A tryptophan in a short helix near the N-terminus marks this site on DNA damage-inducible protein DinB, from Bacteroidota. Every structure and binding effect described here is a computational prediction, not a measurement.

Target: MKSIAKPLPGQHPDWAHVYIERLPDDGQVLAHLTQGMADLMELVGSLTEEQLHYRYAPGKWSIKETLVHVMDVERVFTFRGLTAARQDTTPLPGFDHNAYVPASRADLRKGADLLAEYRALRSATLLFFGGLDDTALNFVGEAKDQPCTARAMIYMITGHEHHHLGILRERYLPALAAADGHVGAG

Starting minibinder: MTVEELLRELQREFGFSEKQIQFFVDRYKQAPPEKRKKALRQVAEAVSWNANSGEDLDTELYKELKKLAA

Structure prediction before any mutation:
Amino acid sequence: MKSIAKPLPGQHPDWAHVYIERLPDDGQVLAHLTQGMADLMELVGSLTEEQLHYRYAPGKWSIKETLVHVMDVERVFTFRGLTAARQDTTPLPGFDHNAYVPASRADLRKGADLLAEYRALRSATLLFFGGLDDTALNFVGEAKDQPCTARAMIYMITGHEHHHLGILRERYLPALAAADGHVGAG
Amino acid sequence: MTVEELLRELQREFGFSEKQIQFFVDRYKQAPPEKRKKALRQVAEAVSWNANSGEDLDTELYKELKKLAA
Repeated sequence: MKSIAKPLPGQHPDWAHVYIERLPDDGQVLAHLTQGMADLMELVGSLTEEQLHYRYAPGKWSIKETLVHVMDVERVFTFRGLTAARQDTTPLPGFDHNAYVPASRADLRKGADLLAEYRALRSATLLFFGGLDDTALNFVGEAKDQPCTARAMIYMITGHEHHHLGILRERYLPALAAADGHVGAG
Repeated sequence: MTVEELLRELQREFGFSEKQIQFFVDRYKQAPPEKRKKALRQVAEAVSWNANSGEDLDTELYKELKKLAA
């Protein structure tokens, strides 16, 4: 896979530092994103439809809603990466990514359909960023009054997913295993 | 409550590591006074991306952050 080094200061929003700094500094962000897809698909694919509706507290997202949120963010960050890669100087707006979740109606969708969408989306993302040269990766556009490069967007996609995968593993899976223990422990 | 205390409460609610929240604390303290609101807007952005529910952003804690960052 193509090597894409981490963005430098001025190539990403300051807030994104928290997503970027925790990722390996090895240029292998596309491989890490491929592994992230494999991990998230295995996690979601191992659960029943009922388990995919689990929320660890009132008002928190279901696993289906979390997956749709990851996909929504990937779509928007890829679009920001695209405009920067095409050297488009048009400033892009922000978006209310949390308001998208209830509007998505994710819980009405089958887990298998969500995974199929996720796999297709991720394949397109990897091919798009993997085809960019350094000129395209480094052009500085603007989104929500912050610097935006394609280099930063692929790292932010990866870091954002890494965050949510961590939450699923920490807050959702242990609770589901505990809830199943009465039936499965025998 | 102080800004640092607010950031520490946000750390607990939104799942920032110590290293992550310390980055924001340092940026706020190092910012000249006229740029401190901009530093807080970066925190609000990170919090919104770490949210795990729409209700997370409809709390007094997050609303206070947004007012300070305005």

Each mutant is built on the reference, the best design so far. Edited residues belong to the binder, and their partners to the target.

## Mutant 1

Problem. Lys19 and Glu45 form salt bridges with target Glu21 and Lys144, Asp56 pairs with Lys60, and Ala51 grazes Trp61. Do K19M, E45V, A51L and D56N hurt or help binding?

Solution. Neither, by prediction, so the reference stays. The salt bridges vanish, but Val45 still rests on Trp15, and Leu51's backbone hydrogen-bonds to His163. Gains may offset losses.

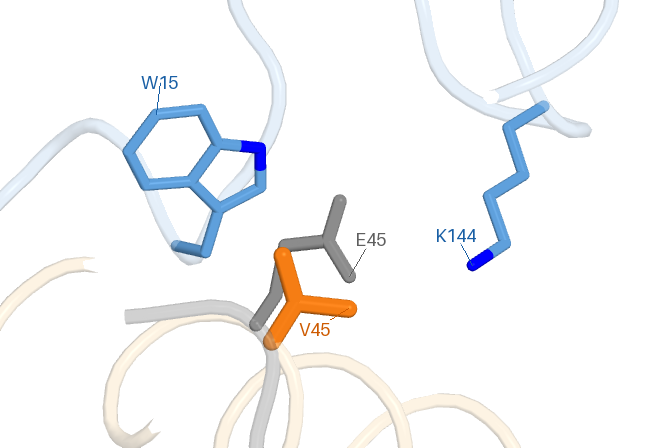
E45V beside target Trp15 and Lys144, with the old side chain gray, the new one orange and target residues blue. Throughout, dashed lines are the polar contacts of just the one model drawn; some don't hold up in repeat predictions, and the text doesn't count them.

## Mutant 2

Problem. Ala46 brushes target Trp15, Ser48's backbone bonds to Asn98, and Ser53 and Asp56 meet Lys60. What is the binding consequence of A46E, S48H, S53D and D56R?

Solution. Greatly reduced predicted binding. The binder cannot be placed reliably, so no contacts explain the loss. Charge beside Trp15 or arginine facing Lys60 could contribute.

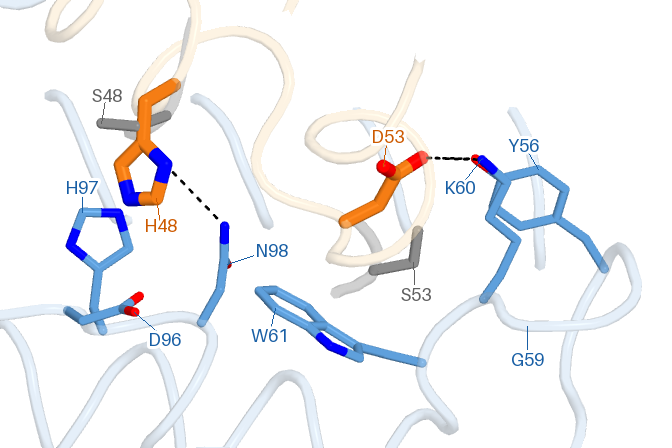
S53D and S48H near target Lys60, Trp61, His97 and Asn98.

## Mutant 3

Problem. Ser48, in helix 3, hydrogen-bonds to target Asn98 through its backbone. Does S48D reduce affinity?

Solution. No, predicted affinity rises sharply, and this mutant becomes the reference. Asp48 hydrogen-bonds to His97 and Asn98. Its short carboxylate probably suits the donors on this target loop, outweighing the loss of binder Lys19's salt bridge.

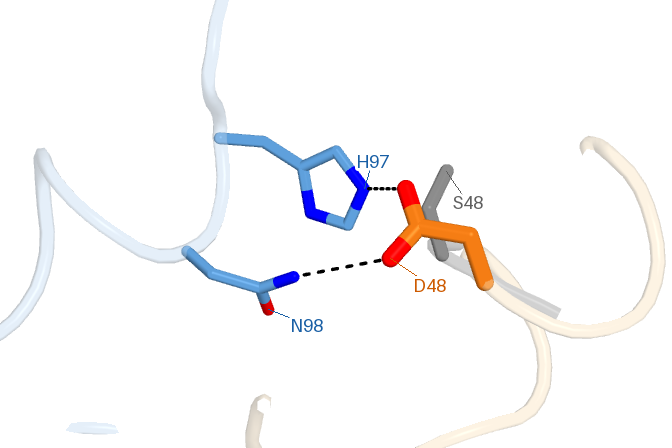
S48D with target His97 and Asn98.

## Mutant 4

Problem. Ser17 grazes target Glu21, Asn50 grazes Arg22 and His163, Gly54 has no steady partner, and Asp56 pairs with Lys60. Do S17T, N50V, G54P and D56E hurt or help?

Solution. They help in the prediction, and all enter the reference. Val50 packs against His163 and bonds to it through the backbone, while Pro54 lies against Trp61 and Asn98. The longer Glu56 keeps Lys60 and reaches Tyr56 and Arg171. Better packing, a stiffer loop and longer reach may share the credit.

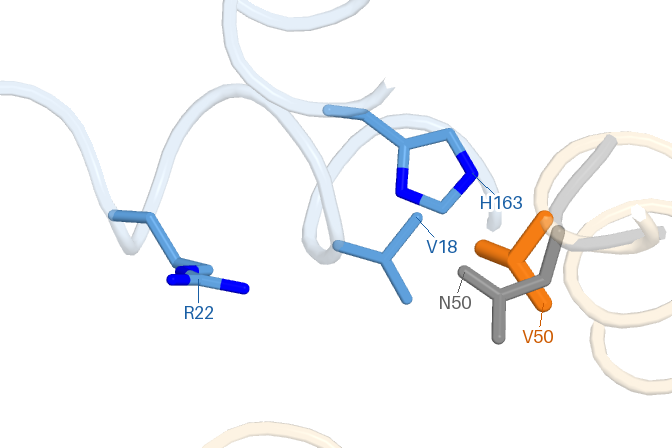
N50V among target Val18, Arg22 and His163.

## Mutant 5

Problem. Phe24 covers target Trp15 and Val18, Glu45 engages Trp15, Lys144 and Gln146, Val50 meets His163, and Ser53 touches Lys60 and Trp61. What follows from F24Y, E45I, V50A and S53T?

Solution. Much weaker predicted binding. Tyr24 and Thr53 add hydrogen bonds to the target backbone, but Ile45 makes no polar contacts and Ala50 loses the packing on His163. New hydrogen bonds apparently cannot cover the losses.

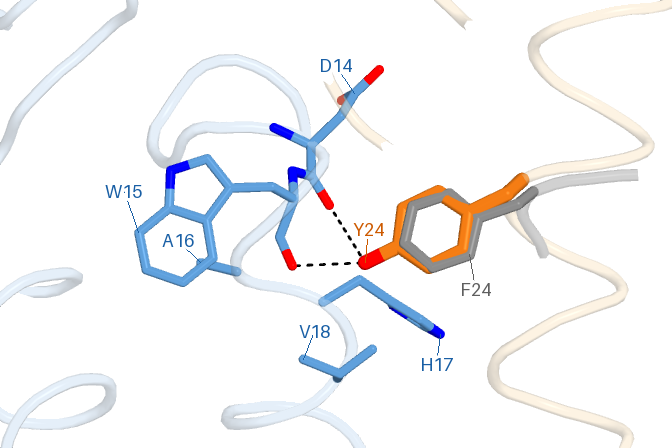
F24Y beside target Asp14, Trp15 and Val18.

## Mutant 6

Problem. Phe23 rests on target Asp14 and His17, Pro54 on Trp61 and Asn98. Glu56 pairs with Lys60 and Arg171, and Leu57 skims Asn98. Do F23M, P54L, E56K and L57F reduce affinity?

Solution. Yes, computed affinity seems to decrease. Met23 keeps only His17, Leu54 leaves Trp61, and Phe57 finds no partner. Lys56 gives up the salt bridges, plausibly because this basic patch repels it.

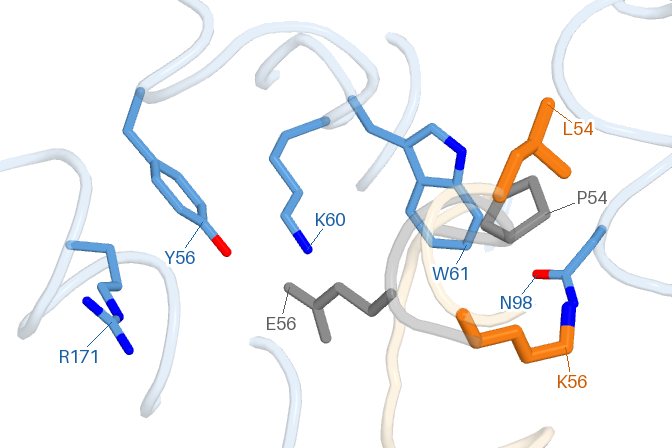
P54L and E56K near target Lys60, Trp61, Asn98 and Arg171.

## Mutant 7

Problem. Ser53, in the loop after helix 3, lies against target Lys60 and Trp61. Does S53P hurt or help?

Solution. It hurts predicted binding badly. Pro53 keeps those neighbours and adds Gly59, yet binder Asn52 loses its bond to Tyr172, and binder Glu45 its bonds to Trp15 and Gln146. A rigid ring just before Pro54 may strain the loop and shift the binder.

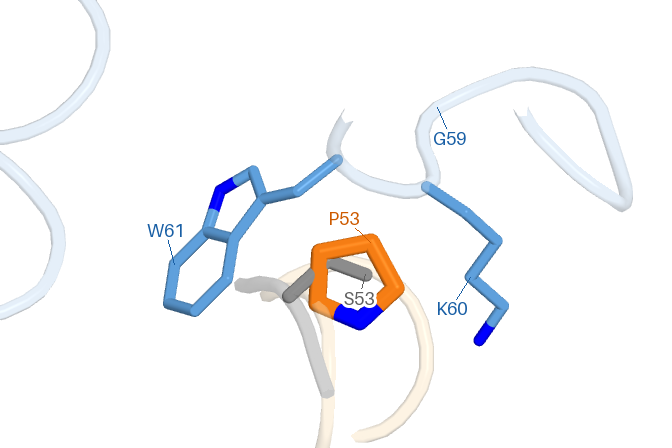
S53P against target Gly59, Lys60 and Trp61.

## Mutant 8

Problem. Gln30 has no lasting contact, Asp48 bonds to target Asn98, Pro54 touches Trp61 and Asn98, and Glu55 pairs with Lys60. What do Q30E, D48S, P54K and E55Q do to binding?

Solution. Modelled binding is reduced. Lys54 gains a salt bridge with Asp96 but leaves Trp61, and Gln55 merely brushes Lys60. Ser48 bonds only through its backbone, and undoing S48D is the likeliest cost.

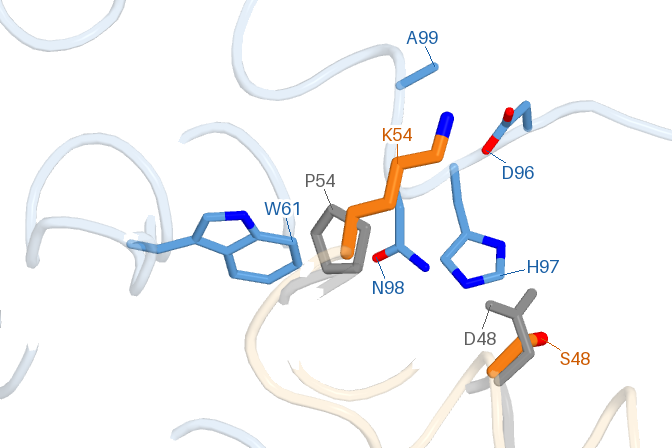
P54K and D48S near target Trp61, Asp96, His97 and Asn98.

## Mutant 9

Problem. Gln20 contacts target Val18 and Arg22, Glu45 engages Trp15, Lys144 and Gln146, and Glu55 and Glu56 pair with Lys60. Do Q20H, E45S, E55A and E56D reduce affinity?

Solution. No, predicted affinity seems steady, and the reference stands. His20 bonds to Glu21, Ser45 retains only Trp15, Ala55 touches Gly59, and Asp56 keeps Lys60. The charges at binder positions 45 and 55 look dispensable in this combination.

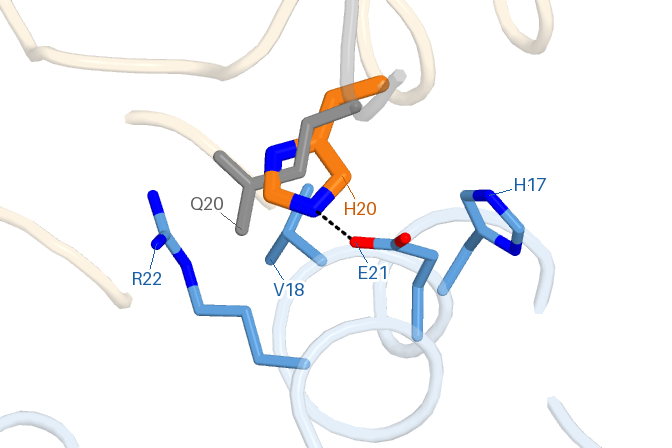
Q20H with target Val18, Glu21 and Arg22.

## Mutant 10

Problem. Phe23 rests on target Asp14 and His17, Ser53 on Lys60 and Trp61, and Glu55 and Glu56 pair with Lys60. Do F23W, S53A, E55G and E56S hurt or help?

Solution. They are predicted to hurt. Trp23 keeps the same partners, but Ala53 loses Trp61 and Gly55 touches nothing steadily. Ser56 only hydrogen-bonds to Lys60, so leaving that lysine without an acid may matter.

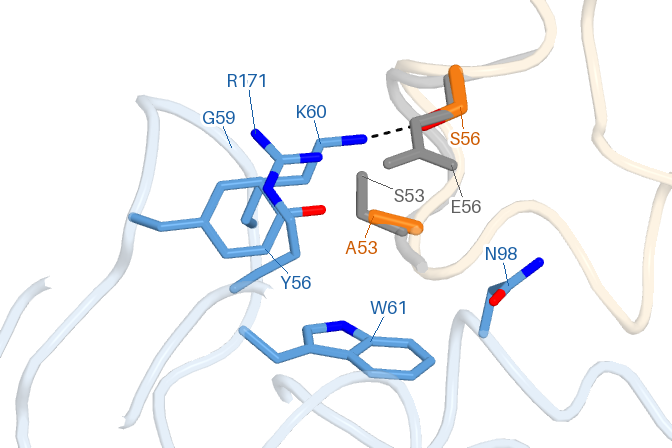
S53A and E56S near target Tyr56, Lys60, Trp61 and Arg171.

## Mutant 11

Problem. Phe23 meets target Asp14 and His17, and Val50 meets His163. Glu45 engages Trp15, Lys144 and Gln146, while Glu56 reaches Tyr56, Lys60 and Arg171. What follows from F23Y, E45D, V50I and E56V?

Solution. Sharply reduced predicted binding. Tyr23 adds a bond to Asp14 and Ile50 keeps His163, while Asp45 holds Lys144 but loses its hydrogen bonds. Val56 loses every partner, making it a leading suspect.

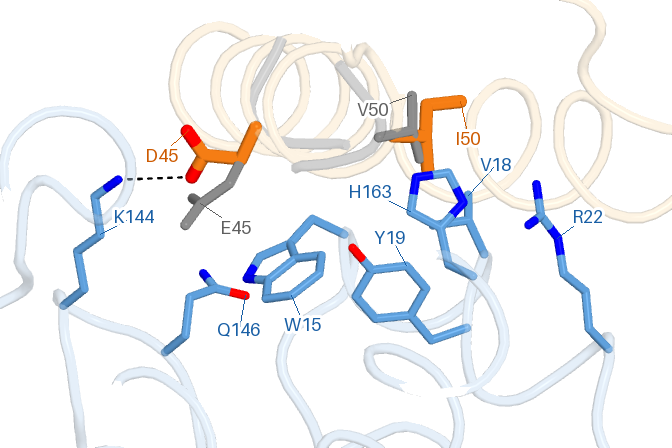
E45D and V50I near target Trp15, Lys144, Gln146 and His163.

## Mutant 12

Problem. Phe23 lies on target Asp14 and His17, and Ala46 on Trp15 and Val18. Asp48 bonds to Asn98, and Glu55 pairs with Lys60. Do F23S, A46N, D48Y and E55R reduce affinity?

Solution. Yes, predicted affinity seems to fall steeply. No trustworthy complex emerges, leaving the cause open. Losing Asp48 and crowding Trp15 with Asn46 are both plausible.

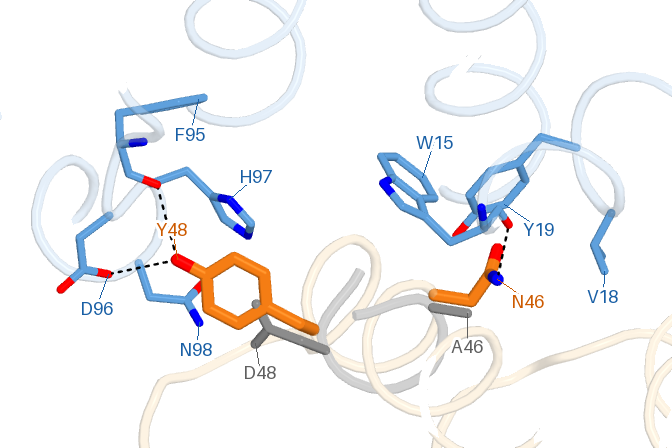
D48Y and A46N near target Trp15, Val18, His97 and Asn98.

## Mutant 13

Problem. Gln42 bonds to target Gln146 and the backbone of Asp14 and Trp15. Asp48 bonds to Asn98, Asn52 to Tyr56 and Tyr172, and Pro54 touches Trp61. Do Q42V, D48R, N52H and P54H hurt or help?

Solution. They hurt greatly in the prediction. His52 finds new bonds to Thr66 and His164, but Val42 loses its hydrogen bonds and His54 disengages. Arg48 reaches His97 yet brings positive charge near Lys144, probably adding repulsion.

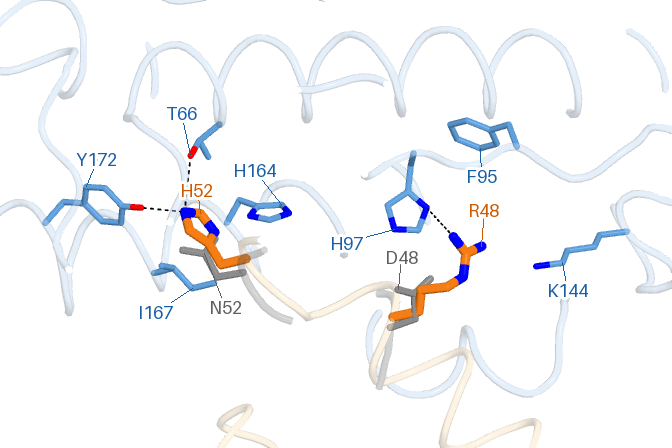
N52H and D48R near target Thr66, His97, Lys144, His164 and Tyr172.

## Mutant 14

Problem. Trp49 fills a pocket of target Trp15, Tyr19, Val73, Phe77, Phe95, His97 and His160. Phe16 touches Val18, Arg36 has no steady partner, and Glu56 reaches Tyr56, Lys60 and Arg171. How do F16L, R36K, W49Q and E56D affect binding?

Solution. Computed binding is reduced. Leu16 only grazes Val18, and Asp56 keeps just Lys60. Gln49 retains only Trp15 and Tyr19, so an underfilled, largely aromatic pocket is the likely cost.

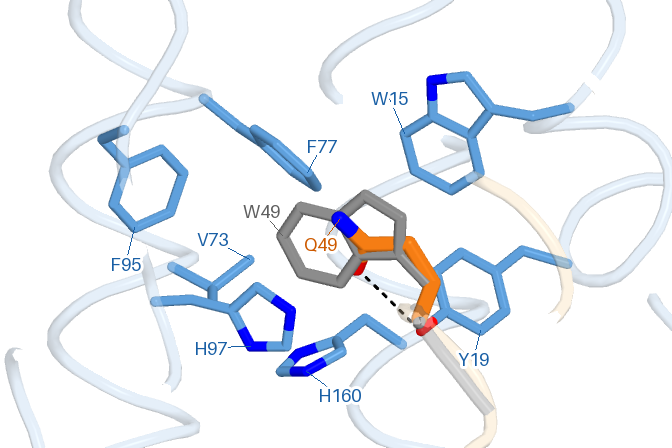
W49Q among target Trp15, Tyr19, Val73, Phe77, Phe95, His97 and His160.

## Mutant 15

Problem. Lys19 pairs with target Glu21, Glu45 engages Trp15, Lys144 and Gln146, Pro54 rests on Trp61 and Asn98, and Leu57 skims Asn98. Do K19R, E45D, P54E and L57F reduce affinity?

Solution. Yes, modelled affinity seems to decrease. Arg19 and Asp45 keep their salt bridges, though Asp45 drops its hydrogen bonds. Glu54 and Phe57 have no steady partners. As with the other replacements of Pro54, lost packing on Trp61 may contribute.

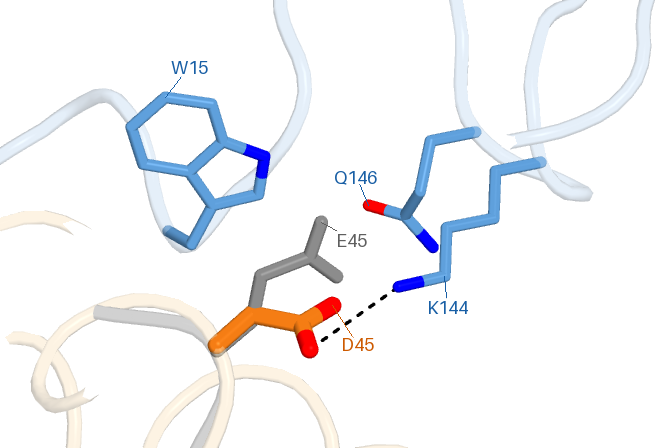
E45D beside target Trp15, Lys144 and Gln146.

## Mutant 16

Problem. Phe16 touches target Val18 and Glu55 pairs with Lys60, while Lys35 and Asp58 make no lasting contact. Do F16L, K35E, E55V and D58E hurt or help?

Solution. They help predicted binding, and this mutant becomes the reference. Val55 packs on Gly59 and Lys60, while the other edited residues have no steady partners. Packing may serve well here because binder Glu56 already supplies an acid, though no edit is isolated.

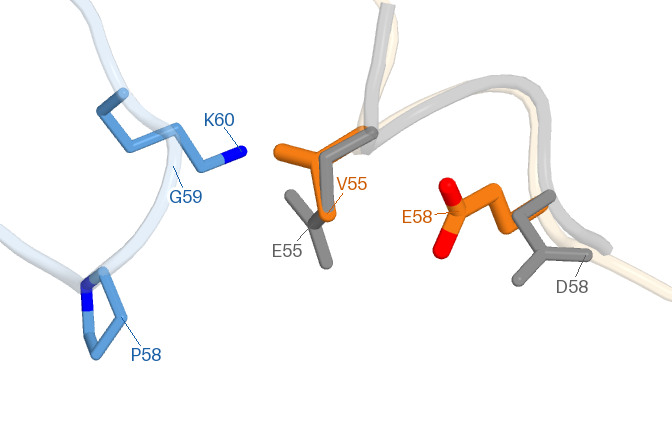
E55V and D58E near target Pro58, Gly59 and Lys60.

## What the target wants

The best design is mutant 16, which also carries the edits of mutants 3 and 4. It is predicted to bind far better than the start.

Final minibinder: MTVEELLRELQREFGLTEKQIQFFVDRYKQAPPEERKKALRQVAEAVDWVANSPVELETELYKELKKLAA

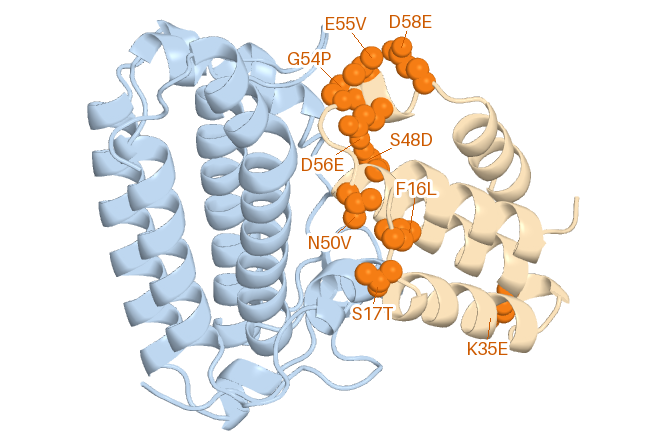
The final complex, target pale blue and binder pale orange, with side chains that differ from the start as orange spheres.

The predictions favor tryptophan at binder position 49 to fill the aromatic pocket and, most clearly, aspartate at 48 beside target His97 and Asn98. Around target Asp14, Trp15, His17 and Val18, they favor keeping the binder's Phe23 and Phe24 for packing, Arg27 and Gln42 for polar contacts, and a small Ala46. Binder Val50 suits target His163, while position 45 is more negotiable.

In the binder's loop, they favor Asn52 bonding to target Tyr56 and Tyr172, then Ser53, Pro54 and Val55 packing along target Gly59 to Trp61, and an acid at 56 facing target Lys60. They disfavor proline at binder position 53 and, less certainly because those edits come in groups, bulk or charge at 46, large residues at 48 and positive charge at 48 or 56.